How do you grip a surface where greasy side chains sit among polar ones? Our target, a VapC family toxin from an Actinomycetaceae type II toxin-antitoxin system, offers helices and adjoining strands that mix leucine, isoleucine and methionine with glutamine, histidine and aspartate. A nanobody has to cover the hydrocarbon without leaving buried polar groups short of partners.

Here is the target: MLLYFDTSAIVKLMRDEAETAALHRFMQSEPNIYFTCDLSRTEIGRVAIRQQLDPAIVAQTVGVFDILTLDTETYNQAASLLHPFLRSLDAIHLASALELGSELDGVVTYDDRMREAAHDCGLQVFSPR

And here is the starting nanobody: EVQLVESGGGVVQPGRSLRLSCAASGFKFSRYRMHWVRQAPGKGLEWIGNITALGNTAYNPSLKSLVTISRDDSTNTLYLQMNSLRAEDTAIYYCARLLLDLGLPRPFDDYWGKGTLVTVSS

Predicted complex (target, then binder):
Amino acid sequence: MLLYFDTSAIVKLMRDEAETAALHRFMQSEPNIYFTCDLSRTEIGRVAIRQQLDPAIVAQTVGVFDILTLDTETYNQAASLLHPFLRSLDAIHLASALELGSELDGVVTYDDRMREAAHDCGLQVFSPR
Amino acid sequence: EVQLVESGGGVVQPGRSLRLSCAASGFKFSRYRMHWVRQAPGKGLEWIGNITALGNTAYNPSLKSLVTISRDDSTNTLYLQMNSLRAEDTAIYYCARLLLDLGLPRPFDDYWGKGTLVTVSS
């Protein structure tokens, strides 16, 4: 599968949370391709600083993904999403995921607003527990 | 069965470059993220970097300027180019198919080669 991860899912790869084991089993089920966007580099780096993680963890986490670049079109699409409670960073993630087009098999997220918005866009949503 | 066989190790002088190879078989190599990991004498495992199925690379920040990972999907071969080698780069170098990173406890389906020894010595 070709899957897009937002930050709520990525942080579970950086530290042992309640859902981490289920997420690992989901990812191990087959050779999937994982995407995220450039925003995640900042978010991953901020998590690592706050948690005082080894800098190698940042590089390892980023290395799981193929990174989509952000451009003006991405930001404009994010601004135009019709979900009034979707926060700006989540809108950028959703817009980036939508740029993958019909090849995208789903979004991996644990944020309820992101899950709802992705469903309304016709995307399959995964939140392994 | 999954097999990973490293080659290209040996004794090399400080400041020189060395290219390691990893021949992969028993799986669809082009679909998997691949890793290089090393273990210096008496030390734990150190992640060097990886390359995704689409060819994007990530490296341990301490090694980023010294190493380059590449892949050739037509020959099922993973490469590690190392430059400006130092005595502290003396280690066993492993090719690995890891489903996830090394920083977290992980169960099954990790595959490792037997390693190739690189000794940096005058």

Plausible as they may seem, all the structures and binding effects here are predictions, not measurements. Numbering runs sequentially along each chain, with no antibody scheme. We compare each candidate with the parent, the best design so far, and every change is in the binder.

We begin with R33D+N50Y. In CDR1, R33 rests against target V64, while in CDR2, N50 lies against target G63 and hydrogen-bonds to its backbone. Computed binding goes down, and we keep the starting design. No reliable pose emerges, so we can only infer that the charge reversal, the replacement of a small amide by a bulky ring, or both, disturb this patch.

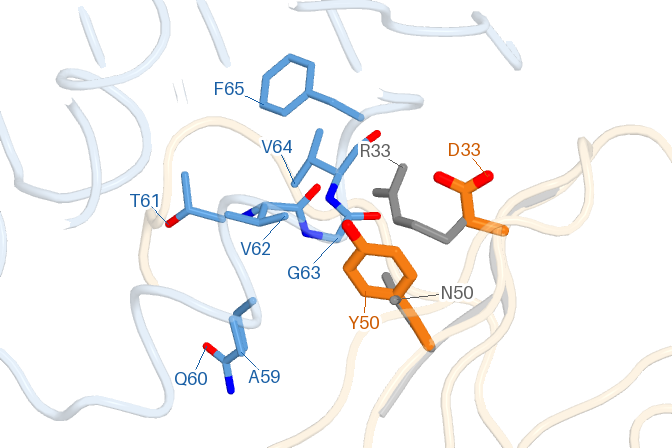
R33D+N50Y overlaid on the parent's pose near target G63 and V64, with old side chains gray, new ones orange and target residues blue. Here and below, any dashes link polar atoms that lie close in one sampled model; only those that persist from model to model count as bonds in the text.

Now take L99P, in CDR3, where the leucine contacts target M27 and Q28. The change is predicted to be neutral, and the parent stays. Proline only grazes Q28, so the leucine's contacts may be dispensable, or a stiffer backbone may offset their loss.

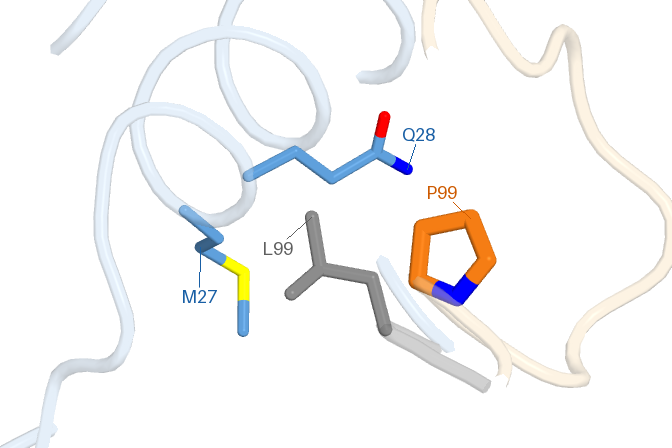
L99P beside target M27 and Q28.

Further along CDR3, F108Y adds a hydroxyl to a ring that just brushes target Q28. This candidate scores level with the parent and is set aside. Tyrosine sits more fully against Q28, but that contact apparently adds little.

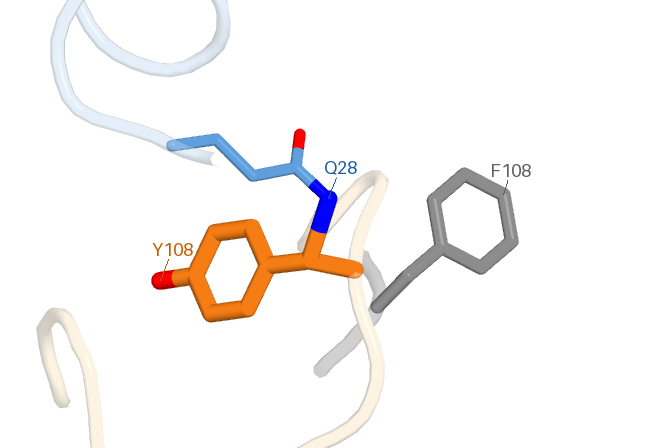
F108Y next to target Q28.

N50D+D101T+L104I spans two loops. N50 hydrogen-bonds to the backbone of target G63; in CDR3, D101 skims target Q60, and L104 lies against target L13, R15 and H24. The combination is predicted to weaken binding, and we drop it. Its placement is uncertain. Aspartate cannot donate a hydrogen bond as asparagine can, which may matter, but either CDR3 change could also be responsible.

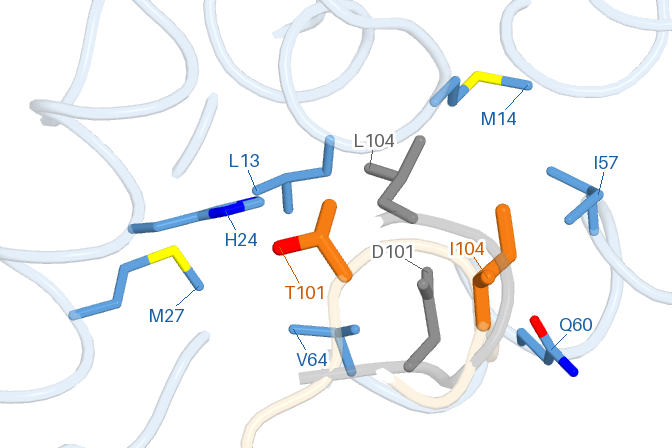
L104I and D101T overlaid on the parent's pose, near target L13, H24 and Q60.

In T52N+P107T, we replace a CDR2 threonine that hydrogen-bonds to target D66 and a CDR3 proline at the edge of target Q28. The result is a poorer predicted binder, without a dependable pose. Perhaps the longer amide cannot reproduce the hydroxyl's geometry, though we cannot separate that from the loss of proline.

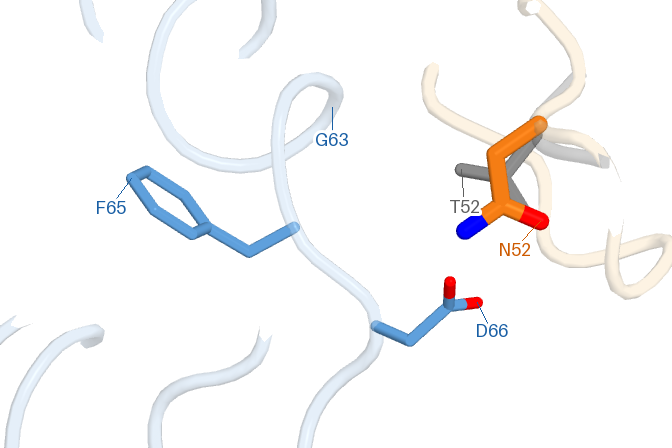
T52N overlaid on the parent's pose beside target G63, F65 and D66.

What about Y32W+N56H? In CDR1, Y32 leans on target P31, and in CDR2, N56 makes glancing contact with target D66. The pair is predicted to be deleterious. Both side chains grow, so crowding is conceivable, but there is no trustworthy structure to check.

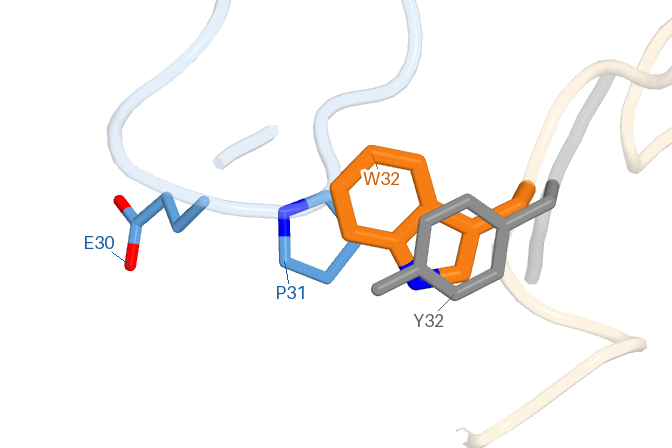
Y32W beside target E30 and P31.

N56Y+F108L alters two light contacts, those of N56 with target D66 and F108 with target Q28. Computed binding falls, and the starting design remains the parent. The pose is unresolved, and such marginal contacts do not explain the loss.

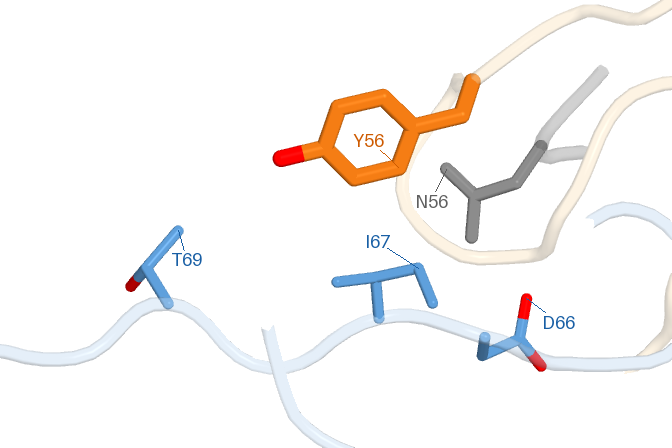
N56Y near target D66, I67 and T69.

With Y32K+L100F, we remove the ring that meets target P31 and enlarge a CDR3 leucine lying against target H24 and M27. This candidate scores below the parent and cannot be placed with confidence. Lysine may cover the target's proline less well, or phenylalanine may fit poorly against the helix.

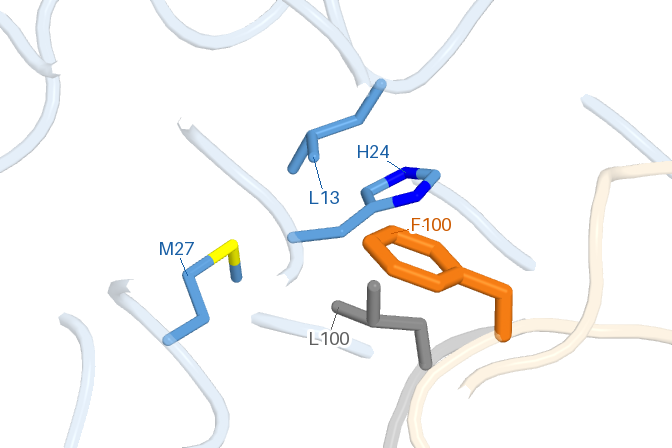
L100F with target L13, H24 and M27.

Next comes G103F+P105G, both in CDR3. G103 has no stable contact with the target, and P105 only brushes target H24. Computed binding goes up, and this becomes the parent. F103 settles against target I57 and Q60, G105 makes no lasting contact, and the backbone of binder L102 gains a hydrogen bond to Q60. Burying a ring where there was no side chain is a likely explanation, although added flexibility at 105 could contribute.

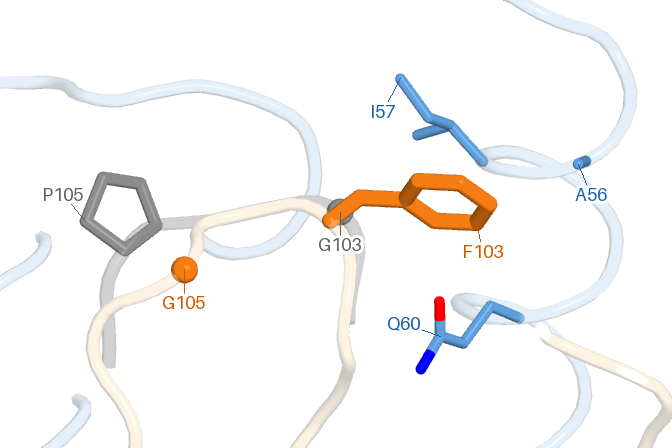
G103F+P105G with target A56, I57 and Q60.

On that parent we try L54N+L104W. In CDR2, L54 covers target F35 and D66, while L104 now lightly touches target L13, M14 and H24. This is a far poorer predicted binder, and we discard it. With no credible pose, we can only suggest that a polar amide serves F35 badly, or that tryptophan is too large at 104.

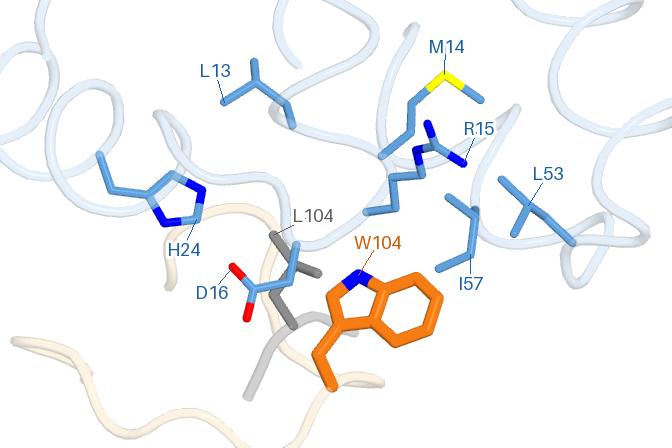
L104W among target L13, M14, H24 and I57.

D101P changes a single CDR3 residue, an aspartate that now presses against target Q60. It is predicted to strengthen binding greatly, and we carry it forward. Proline rests on target V64, and the backbone of binder F103 gains a hydrogen bond to Q60. Here the credit belongs to one change. It probably spares the cost of stripping water from a charge, offers hydrocarbon to a valine, and holds the loop so that its backbone meets the glutamine.

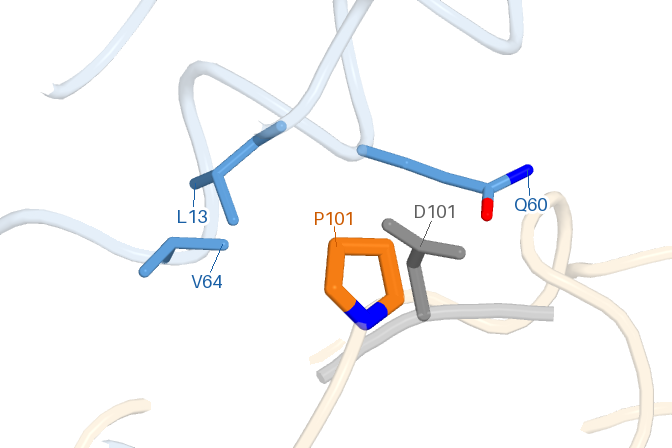
D101P with target L13, Q60 and V64.

Consider R33L+L99V+F103I. R33 contacts target V64, L99 meets target Q28 and P31, and F103 lies on target I57 and Q60, hydrogen-bonding to the latter through its backbone. Together the changes are predicted to be deleterious, so the parent stands. L33 still reaches V64, V99 meets target H24, M27 and Q28, and binder R106 gains a salt bridge to target D16. But I103 keeps only I57, binder P101 shifts from V64 to Q60, and binder L100 loses M27 and Q28. The loop seems to rearrange, giving up more than it gains.

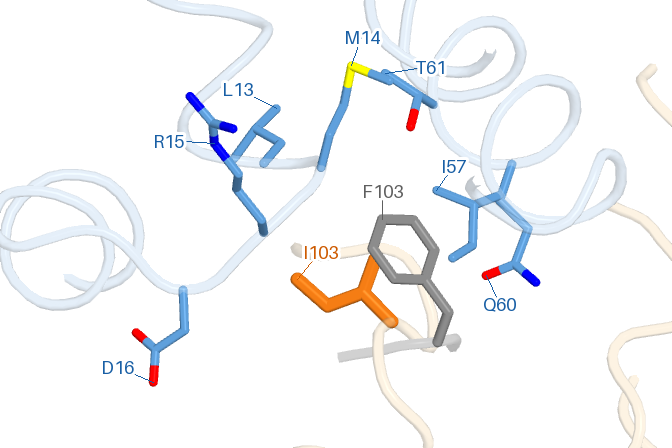
F103I near target L13, I57 and Q60.

Y32G+N50D+P101L involves all three CDRs, at residues that touch target P31, G63 and V64, respectively. Computed binding drops sharply, and nothing is kept. No convincing pose is found. Losing a ring, a hydrogen-bond donor and a backbone constraint could each hurt, and we cannot apportion the cost.

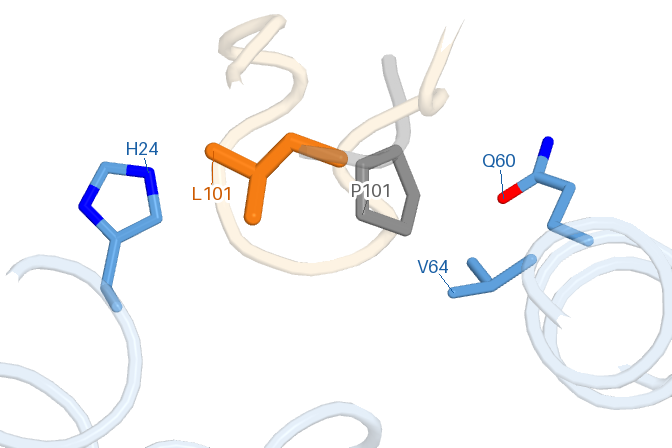
P101L with target H24, Q60 and V64.

In K28T+G105P+P107G, none of the old residues, K28 in CDR1 or the other two in CDR3, holds a steady contact with the target. The set is predicted to be beneficial and becomes the parent. T28 still has no stable partner, the restored P105 grazes target H24, and G107 grazes target Q28, while binder L104 now nestles against target L13. Moving the proline and glycine may seat the loop better, though no change is tested alone.

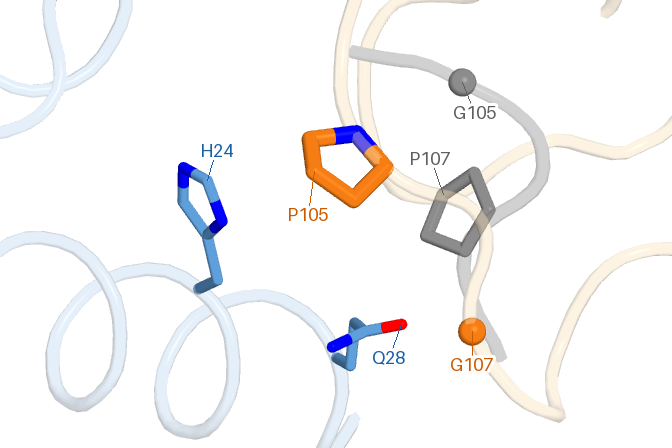
P107G and G105P near target H24 and Q28.

Now R31Q+N56Y+L100V. In CDR1, binder R31 lies against target P31; N56 now hydrogen-bonds to target D66; and L100 spans target H24, M27 and Q28. The candidate scores below the parent, which we retain. Q31 scarcely reaches the target's proline, Y56 trades the hydrogen bond for contact with target D66 and I67, and V100 keeps the leucine's partners. Elsewhere, binder P101 adds contact with target Q60 and binder P105 gains a backbone hydrogen bond to H24, but binder L104 leaves target L13. The losses presumably outweigh the gains, though it is unclear which matters most.

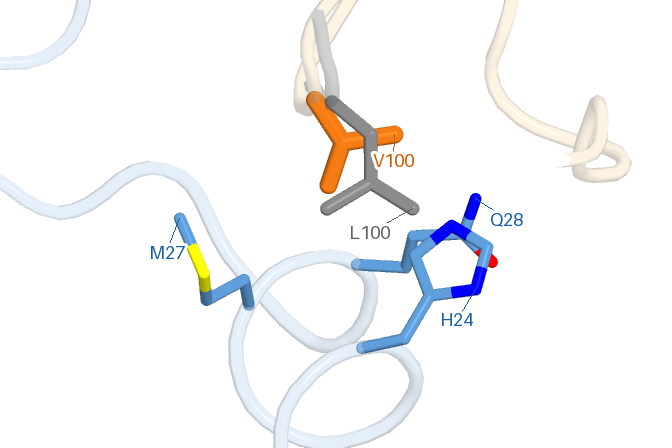
L100V against target H24, M27 and Q28.

N56K puts a positive charge in place of the amide that hydrogen-bonds to target D66. Computed binding is essentially unchanged, and we keep asparagine. Lysine lies against D66 without forming a salt bridge, and binder F103 loses a contact with target L13. So this hydrogen bond appears replaceable, and bringing opposite charges together does not guarantee a gain.

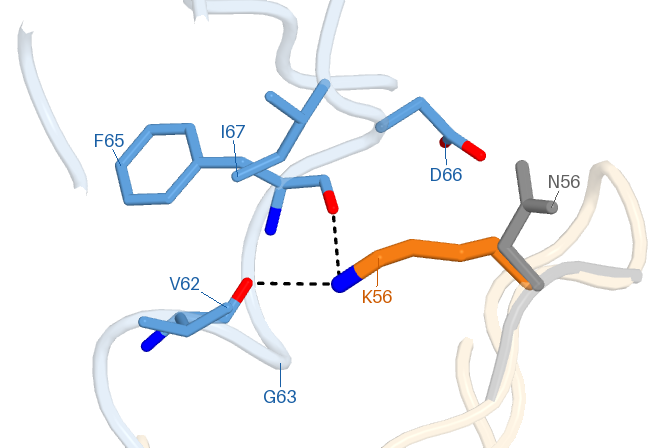
N56K beside target F65, D66 and I67.

The best design of the series therefore carries K28T+D101P+G103F+P107G, with proline back at 105. It is a far better predicted binder than the start, and its interface is modelled with confidence.

Here is its sequence: EVQLVESGGGVVQPGRSLRLSCAASGFTFSRYRMHWVRQAPGKGLEWIGNITALGNTAYNPSLKSLVTISRDDSTNTLYLQMNSLRAEDTAIYYCARLLLPLFLPRGFDDYWGKGTLVTVSS

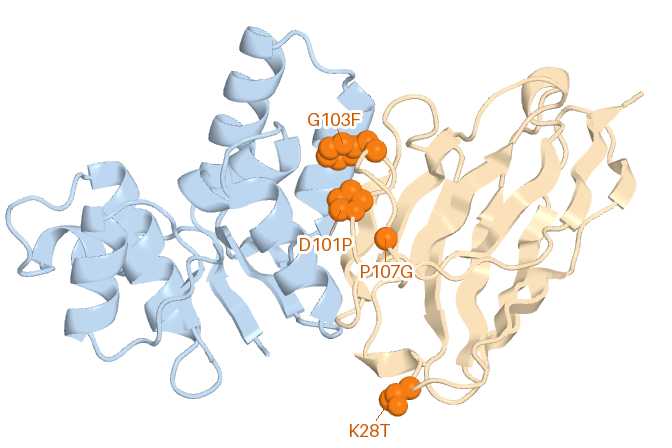
The final complex, with the target pale blue, the binder pale orange and side chains that differ from the start as orange spheres.

So what does this target want? The predictions favor a largely nonpolar CDR3 laid across its helices. The clearest preference is for proline over aspartate at binder position 101, against target V64. Grouped changes also support phenylalanine at 103, covering target L13, I57 and Q60, and proline at 105 with glycine at 107. The backbones of binder L102 and F103 supply hydrogen bonds to Q60, while leucines at 100 and 104 cover the patch around target L13, H24 and M27.

Around that loop, the favored design keeps small polar side chains in CDR2, with N50 bonding to the backbone of target G63 and T52 to target D66. Binder L54 covers target I33 and F35, binder R31 and Y32 meet target P31, and binder R33 meets target V64. Framework W47 and P61 rest on the target helix that carries A59.

Binder positions 56, 99 and 108 each tolerate the single change tried there, with no predicted gain. The things to avoid, on evidence from combinations only, are aspartate or tyrosine at 50, an aromatic ring at 56, replacing Y32 or T52, and a polar residue at 54 together with extra bulk at 104. Above all, the predictions favor a loop shaped to bury its hydrophobic side chains while its backbone satisfies the target's glutamine.